User: What surface does this minibinder cover on its target, a GyrI-like small molecule binding domain-containing protein?

Target: MPAKCRVNVCGFDPALVRGYVKTGVRALWWYLPDEIFEEFKVESGDKVKGKLLAVYNADAEKKDVGGEAFEWPTSKETGLAVVLPSETIVEHQLTAFHFLELVIEAIVKADGSVVEVYPGEERMSSKWWPEERMKLTYKVPFAAP

Starting binder: GETREERVERLLEKYIRKLKEFKEFMKEFGKRALEEFREEMKELREEEGEITKEEAEEREKEFIKFLRADALRQLLDIYYDFKDKLQ

Folding the sequences together gives this model.
Amino acid sequence: MPAKCRVNVCGFDPALVRGYVKTGVRALWWYLPDEIFEEFKVESGDKVKGKLLAVYNADAEKKDVGGEAFEWPTSKETGLAVVLPSETIVEHQLTAFHFLELVIEAIVKADGSVVEVYPGEERMSSKWWPEERMKLTYKVPFAAP
Amino acid sequence: GETREERVERLLEKYIRKLKEFKEFMKEFGKRALEEFREEMKELREEEGEITKEEAEEREKEFIKFLRADALRQLLDIYYDFKDKLQ
Repeated sequence: MPAKCRVNVCGFDPALVRGYVKTGVRALWWYLPDEIFEEFKVESGDKVKGKLLAVYNADAEKKDVGGEAFEWPTSKETGLAVVLPSETIVEHQLTAFHFLELVIEAIVKADGSVVEVYPGEERMSSKWWPEERMKLTYKVPFAAP
Repeated sequence: GETREERVERLLEKYIRKLKEFKEFMKEFGKRALEEFREEMKELREEEGEITKEEAEEREKEFIKFLRADALRQLLDIYYDFKDKLQ
């Protein structure tokens, strides 16, 4: 019914290097599939609504999340990206070397209207990182000493 | 429709545009990231006494490796999108 995605987490969190979390805005994000951005005319100030299905780390190890509902803001300041809120980052110990498997169910427009994404039909989006491309030679652990 | 040559040119133009946009974004964001990191290391060293100068310098080297690795992965995402569409 929604658009199914597996996206790369981008950005950084300075607290990851200190080995503890400071309060404040975290700068992690992911990019919408081009077709979703274009078809639904997503703009800064819109929100992306959906469900988080799984989190993968840099070793392609999967943690099922079970469909945690989200409503995350977009920002052109991060290159037309969906911004991850700090509570999500902390809850799942996210870094720039994680991947999110999720479904996009709706776009909440800045005027408050809601546009459903592919109601009644599940579609694979253009953003699908396969496991064989996930493994990297460099890893950054969350809350490193 | 579109000829094969026109398709290749369109995809290449999009790829070049995405690279240019990424470069401009990362230039500003990377600078800010490094400045914020250096401020945190200064606080740990001078105000909290938690690390030495040498430890701060070592952590900065690791942070720069992190920034490079993150940038590389974002570039690979852009490249794979282009490459997969060419085939």

Expert: Its two helices cover mostly loops, with an aromatic patch formed by the target's Phe12, Phe97 and Trp129 and charges at Arg18, Asp34, Lys127 and Arg133. All structures and effects of substitutions here are computed predictions, not measurements.

User: In the first trial, are methionines in place of Leu44 and Ala69, with serine in place of Asp77, bad news for binding?

Expert: Yes, predicted binding suffers, so the start remains the running best. No reliable pose emerges. Serine cannot keep Asp77's salt bridge to target Lys127, but any of the substitutions could be responsible.

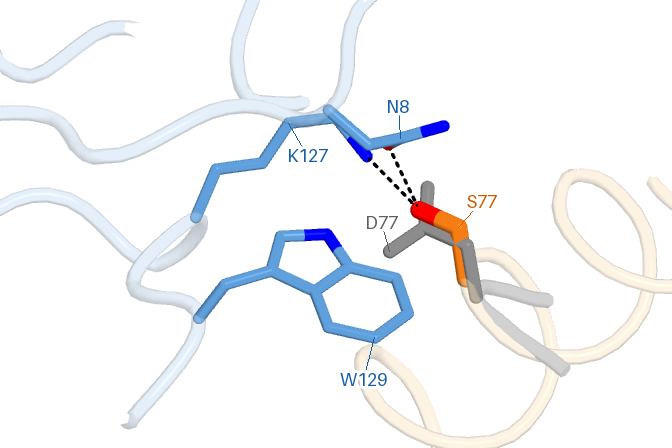
Serine (orange) in place of Asp77 (gray), with target Lys127 and Trp129 (blue). Dashes in these pictures mark polar contacts in a single prediction; some don't hold up in repeat predictions, and the text doesn't count them.

User: Is proline in place of Glu40, lysine in place of Arg73 and isoleucine in place of Lys85 a downgrade?

Expert: Yes, a predicted downgrade, with the binder's placement uncertain. Glu40 and Lys85 lose the charges that pair with target Arg18 and Asp34, and proline may distort the first helix.

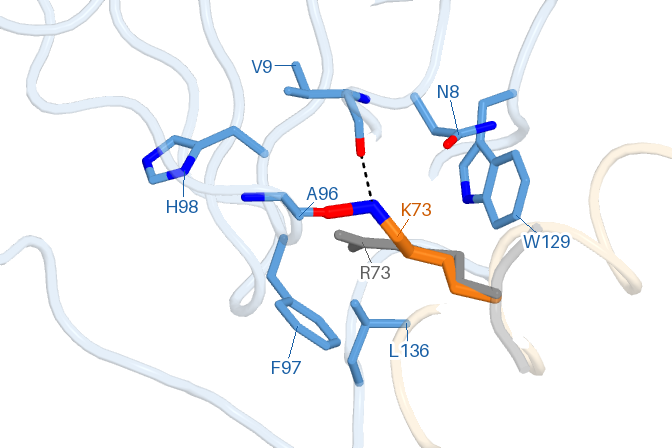
Lysine in place of Arg73, with target Asn8, Phe97 and Trp129.

User: Does leucine in place of Ala33 make a weaker or stronger partner?

Expert: Neither, by prediction, so alanine stays. Leucine still meets target Phe12 and also reaches Tyr20, without evident benefit.

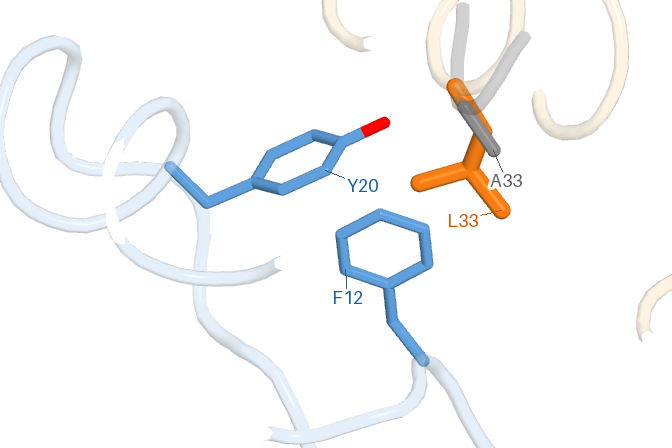
Leucine in place of Ala33, with target Phe12 and Tyr20.

User: Is binding enhanced by leucines in place of Phe29 and Arg59, plus isoleucine in place of Arg73?

Expert: No, predicted binding is greatly diminished, with no dependable pose. In the running best, Phe29 rests against target Phe12 and Trp29, and Arg73 against Phe97 and Trp129. Disturbing both patches may be too much.

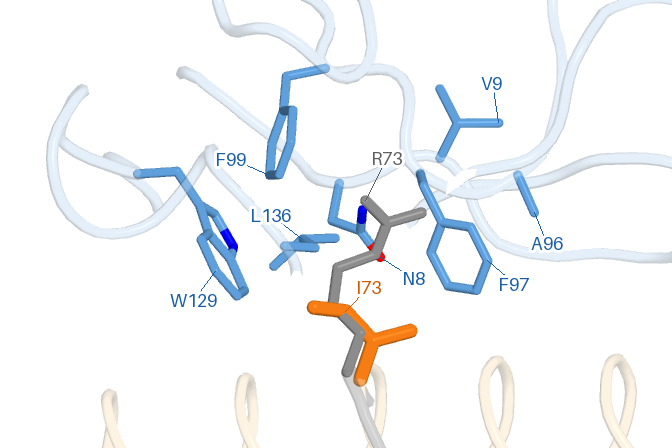
Isoleucine in place of Arg73, with target Phe97, Phe99 and Trp129.

User: Isoleucine in place of Arg73, phenylalanine in place of Tyr80: good idea or bad?

Expert: Neither, really. Modelled binding holds steady, and neither is kept. The binder shifts, and isoleucine retains only target Asn8, while Phe80 picks up target Trp129 and Leu136, perhaps compensating.

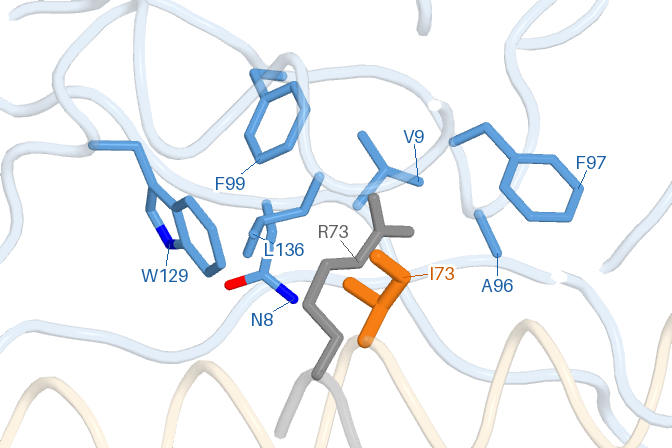
Isoleucine in place of Arg73, with target Asn8, Trp129 and Leu136.

User: What follows from aspartate in place of Lys18 and valine in place of Phe29?

Expert: Decline, as predicted. The pose is unresolved, but aspartate may repel target Asp34, Lys18's salt-bridge partner, and valine offers the target's aromatics less surface.

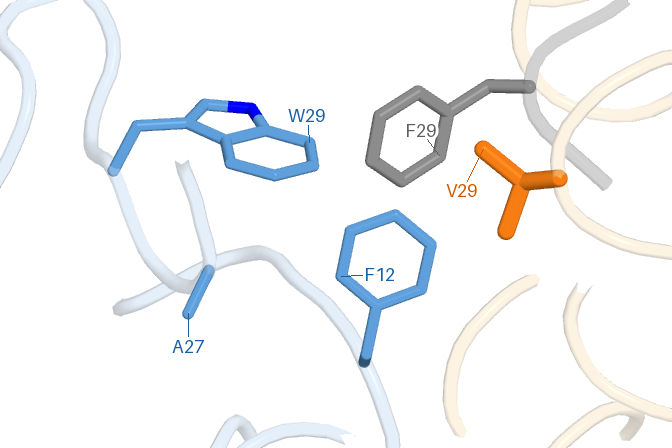
Valine in place of Phe29, with target Phe12, Ala27 and Trp29.

User: Are aspartate in place of Glu40, glutamine in place of Asp70 and glutamate in place of Asp81 bad news?

Expert: No, good news: predicted binding rises, giving a new running best. In a shifted pose, Gln70 hydrogen-bonds to target Gly11's backbone. The longer Glu81 reaches target Ser126 and Asp34's backbone with hydrogen bonds, and Lys127 with a salt bridge. Asp40 lets go of target Arg18. No single substitution can be credited.

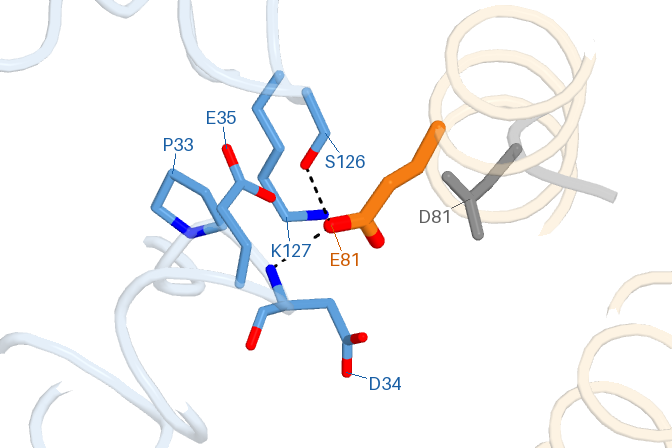
Glutamate in place of Asp81, with target Asp34, Ser126 and Lys127.

User: Should tyrosine in place of Leu72 be considered a downgrade?

Expert: No, essentially a lateral move in the prediction, and leucine stays. Neither side chain holds a lasting contact with the target.

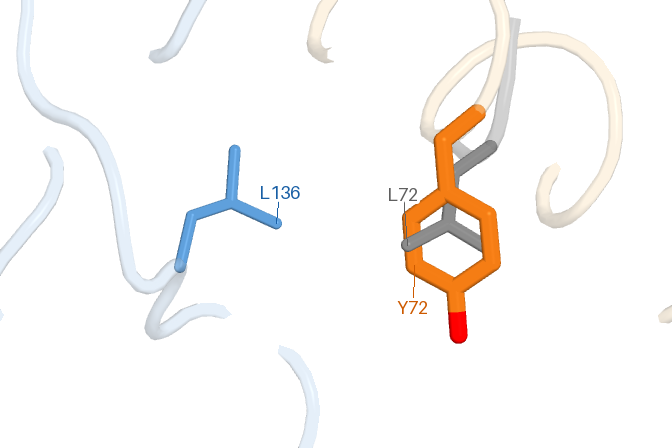
Tyrosine in place of Leu72, with target Leu136.

User: Is the binder weaker or stronger with arginine in place of Phe25?

Expert: Stronger, the prediction suggests, and it becomes the running best. Phe25 has no stable target contact by now, whereas arginine lies against target Tyr31 and Thr78 and hydrogen-bonds to Tyr31. Its reach and polar tip probably suit these loops.

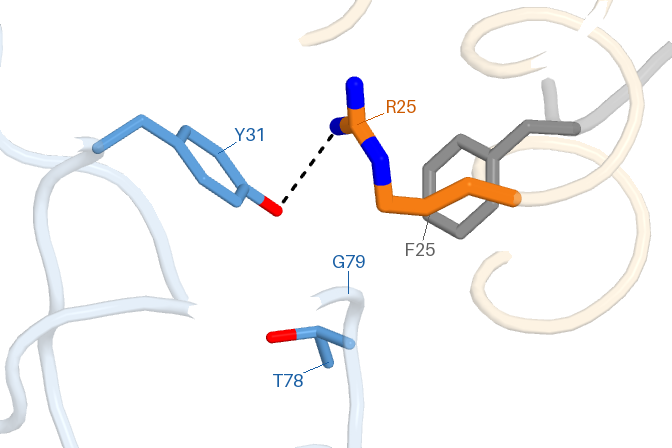
Arginine in place of Phe25, with target Tyr31 and Thr78.

User: Does tyrosine in place of Glu81 enhance binding?

Expert: No, computed binding is diminished. Tyrosine merely leans on target Ser126, giving up glutamate's hydrogen bonds and its salt bridge to Lys127, which likely explains the drop.

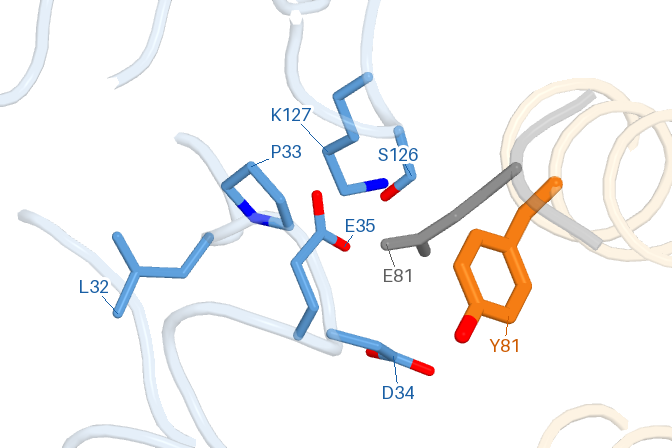
Tyrosine in place of Glu81, with target Ser126 and Lys127.

User: Leucine in place of Tyr80: good idea or bad?

Expert: Good idea: predicted affinity rises, and leucine is carried forward. It leaves target Arg133 but stays against Trp129, while binder Asp77 gains contact with target Asn8, and binder Lys85 pairs with target Glu35. A smaller hydrophobic residue may seat the helix better.

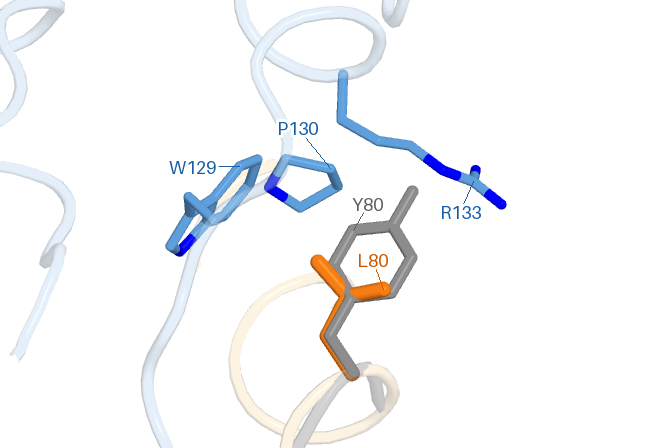
Leucine in place of Tyr80, with target Trp129 and Arg133.

User: Give a verdict on valines in place of Ala69 and Leu80, with glutamate in place of Lys85.

Expert: Decline, and a large predicted one. Val69 adds contact with target Tyr138, but Val80 loses target Trp129, and Glu85 faces target Glu35 with a like charge instead of a salt bridge. Lost packing and repulsion may both contribute.

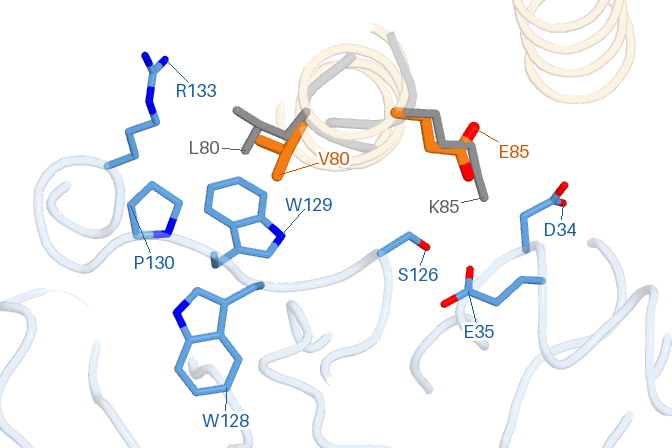
Glutamate in place of Lys85 and valine in place of Leu80, with target Glu35 and Trp129.

User: Are asparagines in place of Glu43 and Asp84 bad news?

Expert: No, binding is expected to rise, and both join the running best. Asp84 only grazes target Ser126, whereas asparagine, whose amide can donate a hydrogen bond, bonds to its backbone. Position 43 has no regular target contact either way, though this trial cannot separate the two.

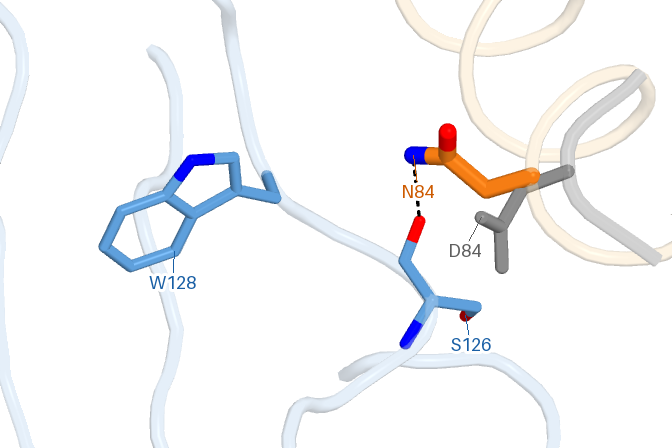
Asparagine in place of Asp84, with target Ser126 and Trp128.

User: Is lysine in place of Glu81 a downgrade from the running best?

Expert: Yes, a severe predicted downgrade, leaving no trustworthy pose. Lysine would probably repel target Lys127, glutamate's partner. Together with the tyrosine trial, this suggests the site prefers an acid.

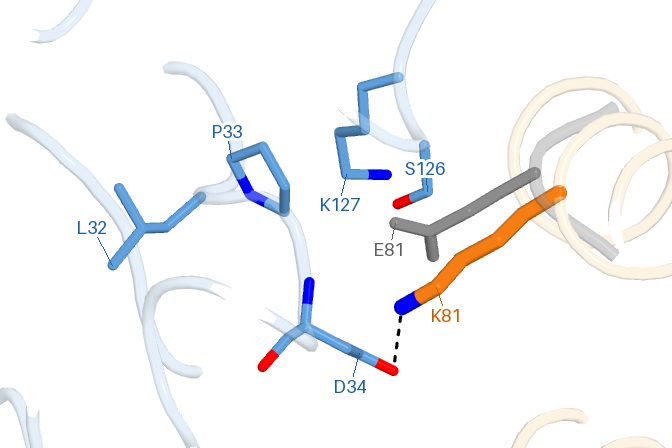
Lysine in place of Glu81, with target Asp34, Ser126 and Lys127.

User: Does glutamate in place of Lys65 make a weaker or stronger partner?

Expert: Apparently neither, as modelled, so lysine stays. Both lie against target Tyr138, a contact that seems indifferent to charge.

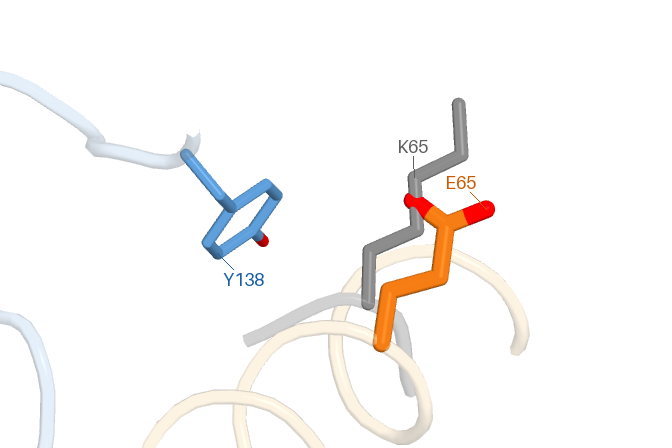
Glutamate in place of Lys65, with target Tyr138.

User: Is binding enhanced by phenylalanine in place of Tyr15, glutamate in place of Phe66 and leucine in place of Arg73?

Expert: No, predicted binding is essentially unaltered, and none is kept. Phe15 stays clear of the target, and Leu73 retains target Phe97, Trp129 and Leu136. Glu66 loses target Phe12 and Val140 but bonds to Asp13's backbone despite their like charges. The contacts don't explain why losing packing costs so little.

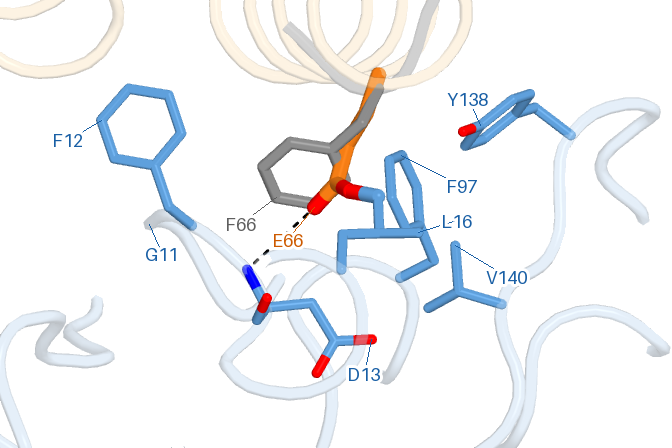
Glutamate in place of Phe66, with target Phe12, Asp13 and Phe97.

User: Lysine in place of Gln70, isoleucine in place of Gln74: good idea or bad?

Expert: Bad idea; predicted binding drops sharply. Lys70 keeps the hydrogen bond to target Gly11, but both positions lose target Cys10, and binder Arg25 loses its bond to target Thr78's backbone. The glutamines may fit this loop better.

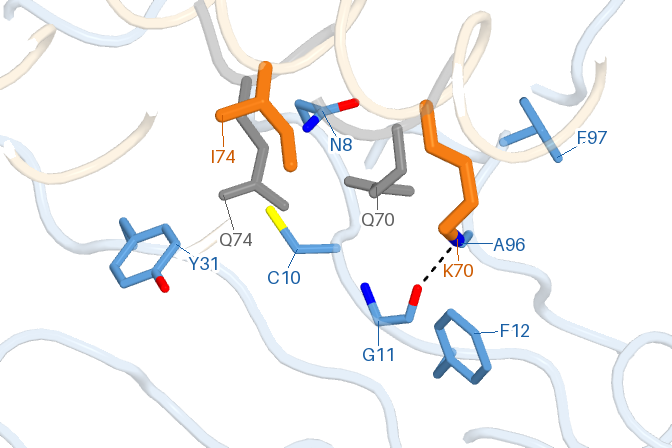
Lysine in place of Gln70 and isoleucine in place of Gln74, with target Cys10 and Gly11.

User: Which design is best overall?

Expert: This one: GETREERVERLLEKYIRKLKEFKERMKEFGKRALEEFREDMKNLREEEGEITKEEAEEREKEFIKFLRAQALRQLLDIYLEFKNKLQ

It carries Arg25, Asp40, Asn43, Gln70, Leu80, Glu81 and Asn84, and is predicted to bind far better than the start, with a confidently modelled interface.

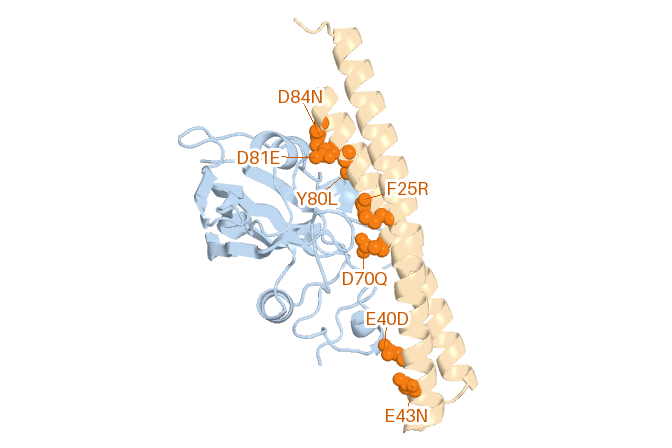
The final complex, with the target pale blue, the binder pale orange and the substituted side chains as orange spheres.

User: What does this target want from a binder?

Expert: The predictions favor hydrophobic packing bordered by polar side chains that reach the target's loops. Single substitutions support arginine at binder position 25 beside target Thr78, leucine at 80 against target Trp129, and glutamate at 81 paired with target Lys127.

Combined substitutions suggest, less firmly, glutamines at 70 and 74 along target Cys10, asparagine at 84 by target Ser126, phenylalanine at 29 on target Phe12, aspartate at 77 by target Lys127, and lysines at 18 and 85 facing target Asp34. The binder's Phe66 and Arg73 cover much of the aromatic patch, yet are replaceable in some combinations.

The predictions disfavor tyrosine and especially lysine at 81. With less certainty, they also argue against acids at 18 or 85, smaller side chains at 29, valine at 80 and proline within the first helix.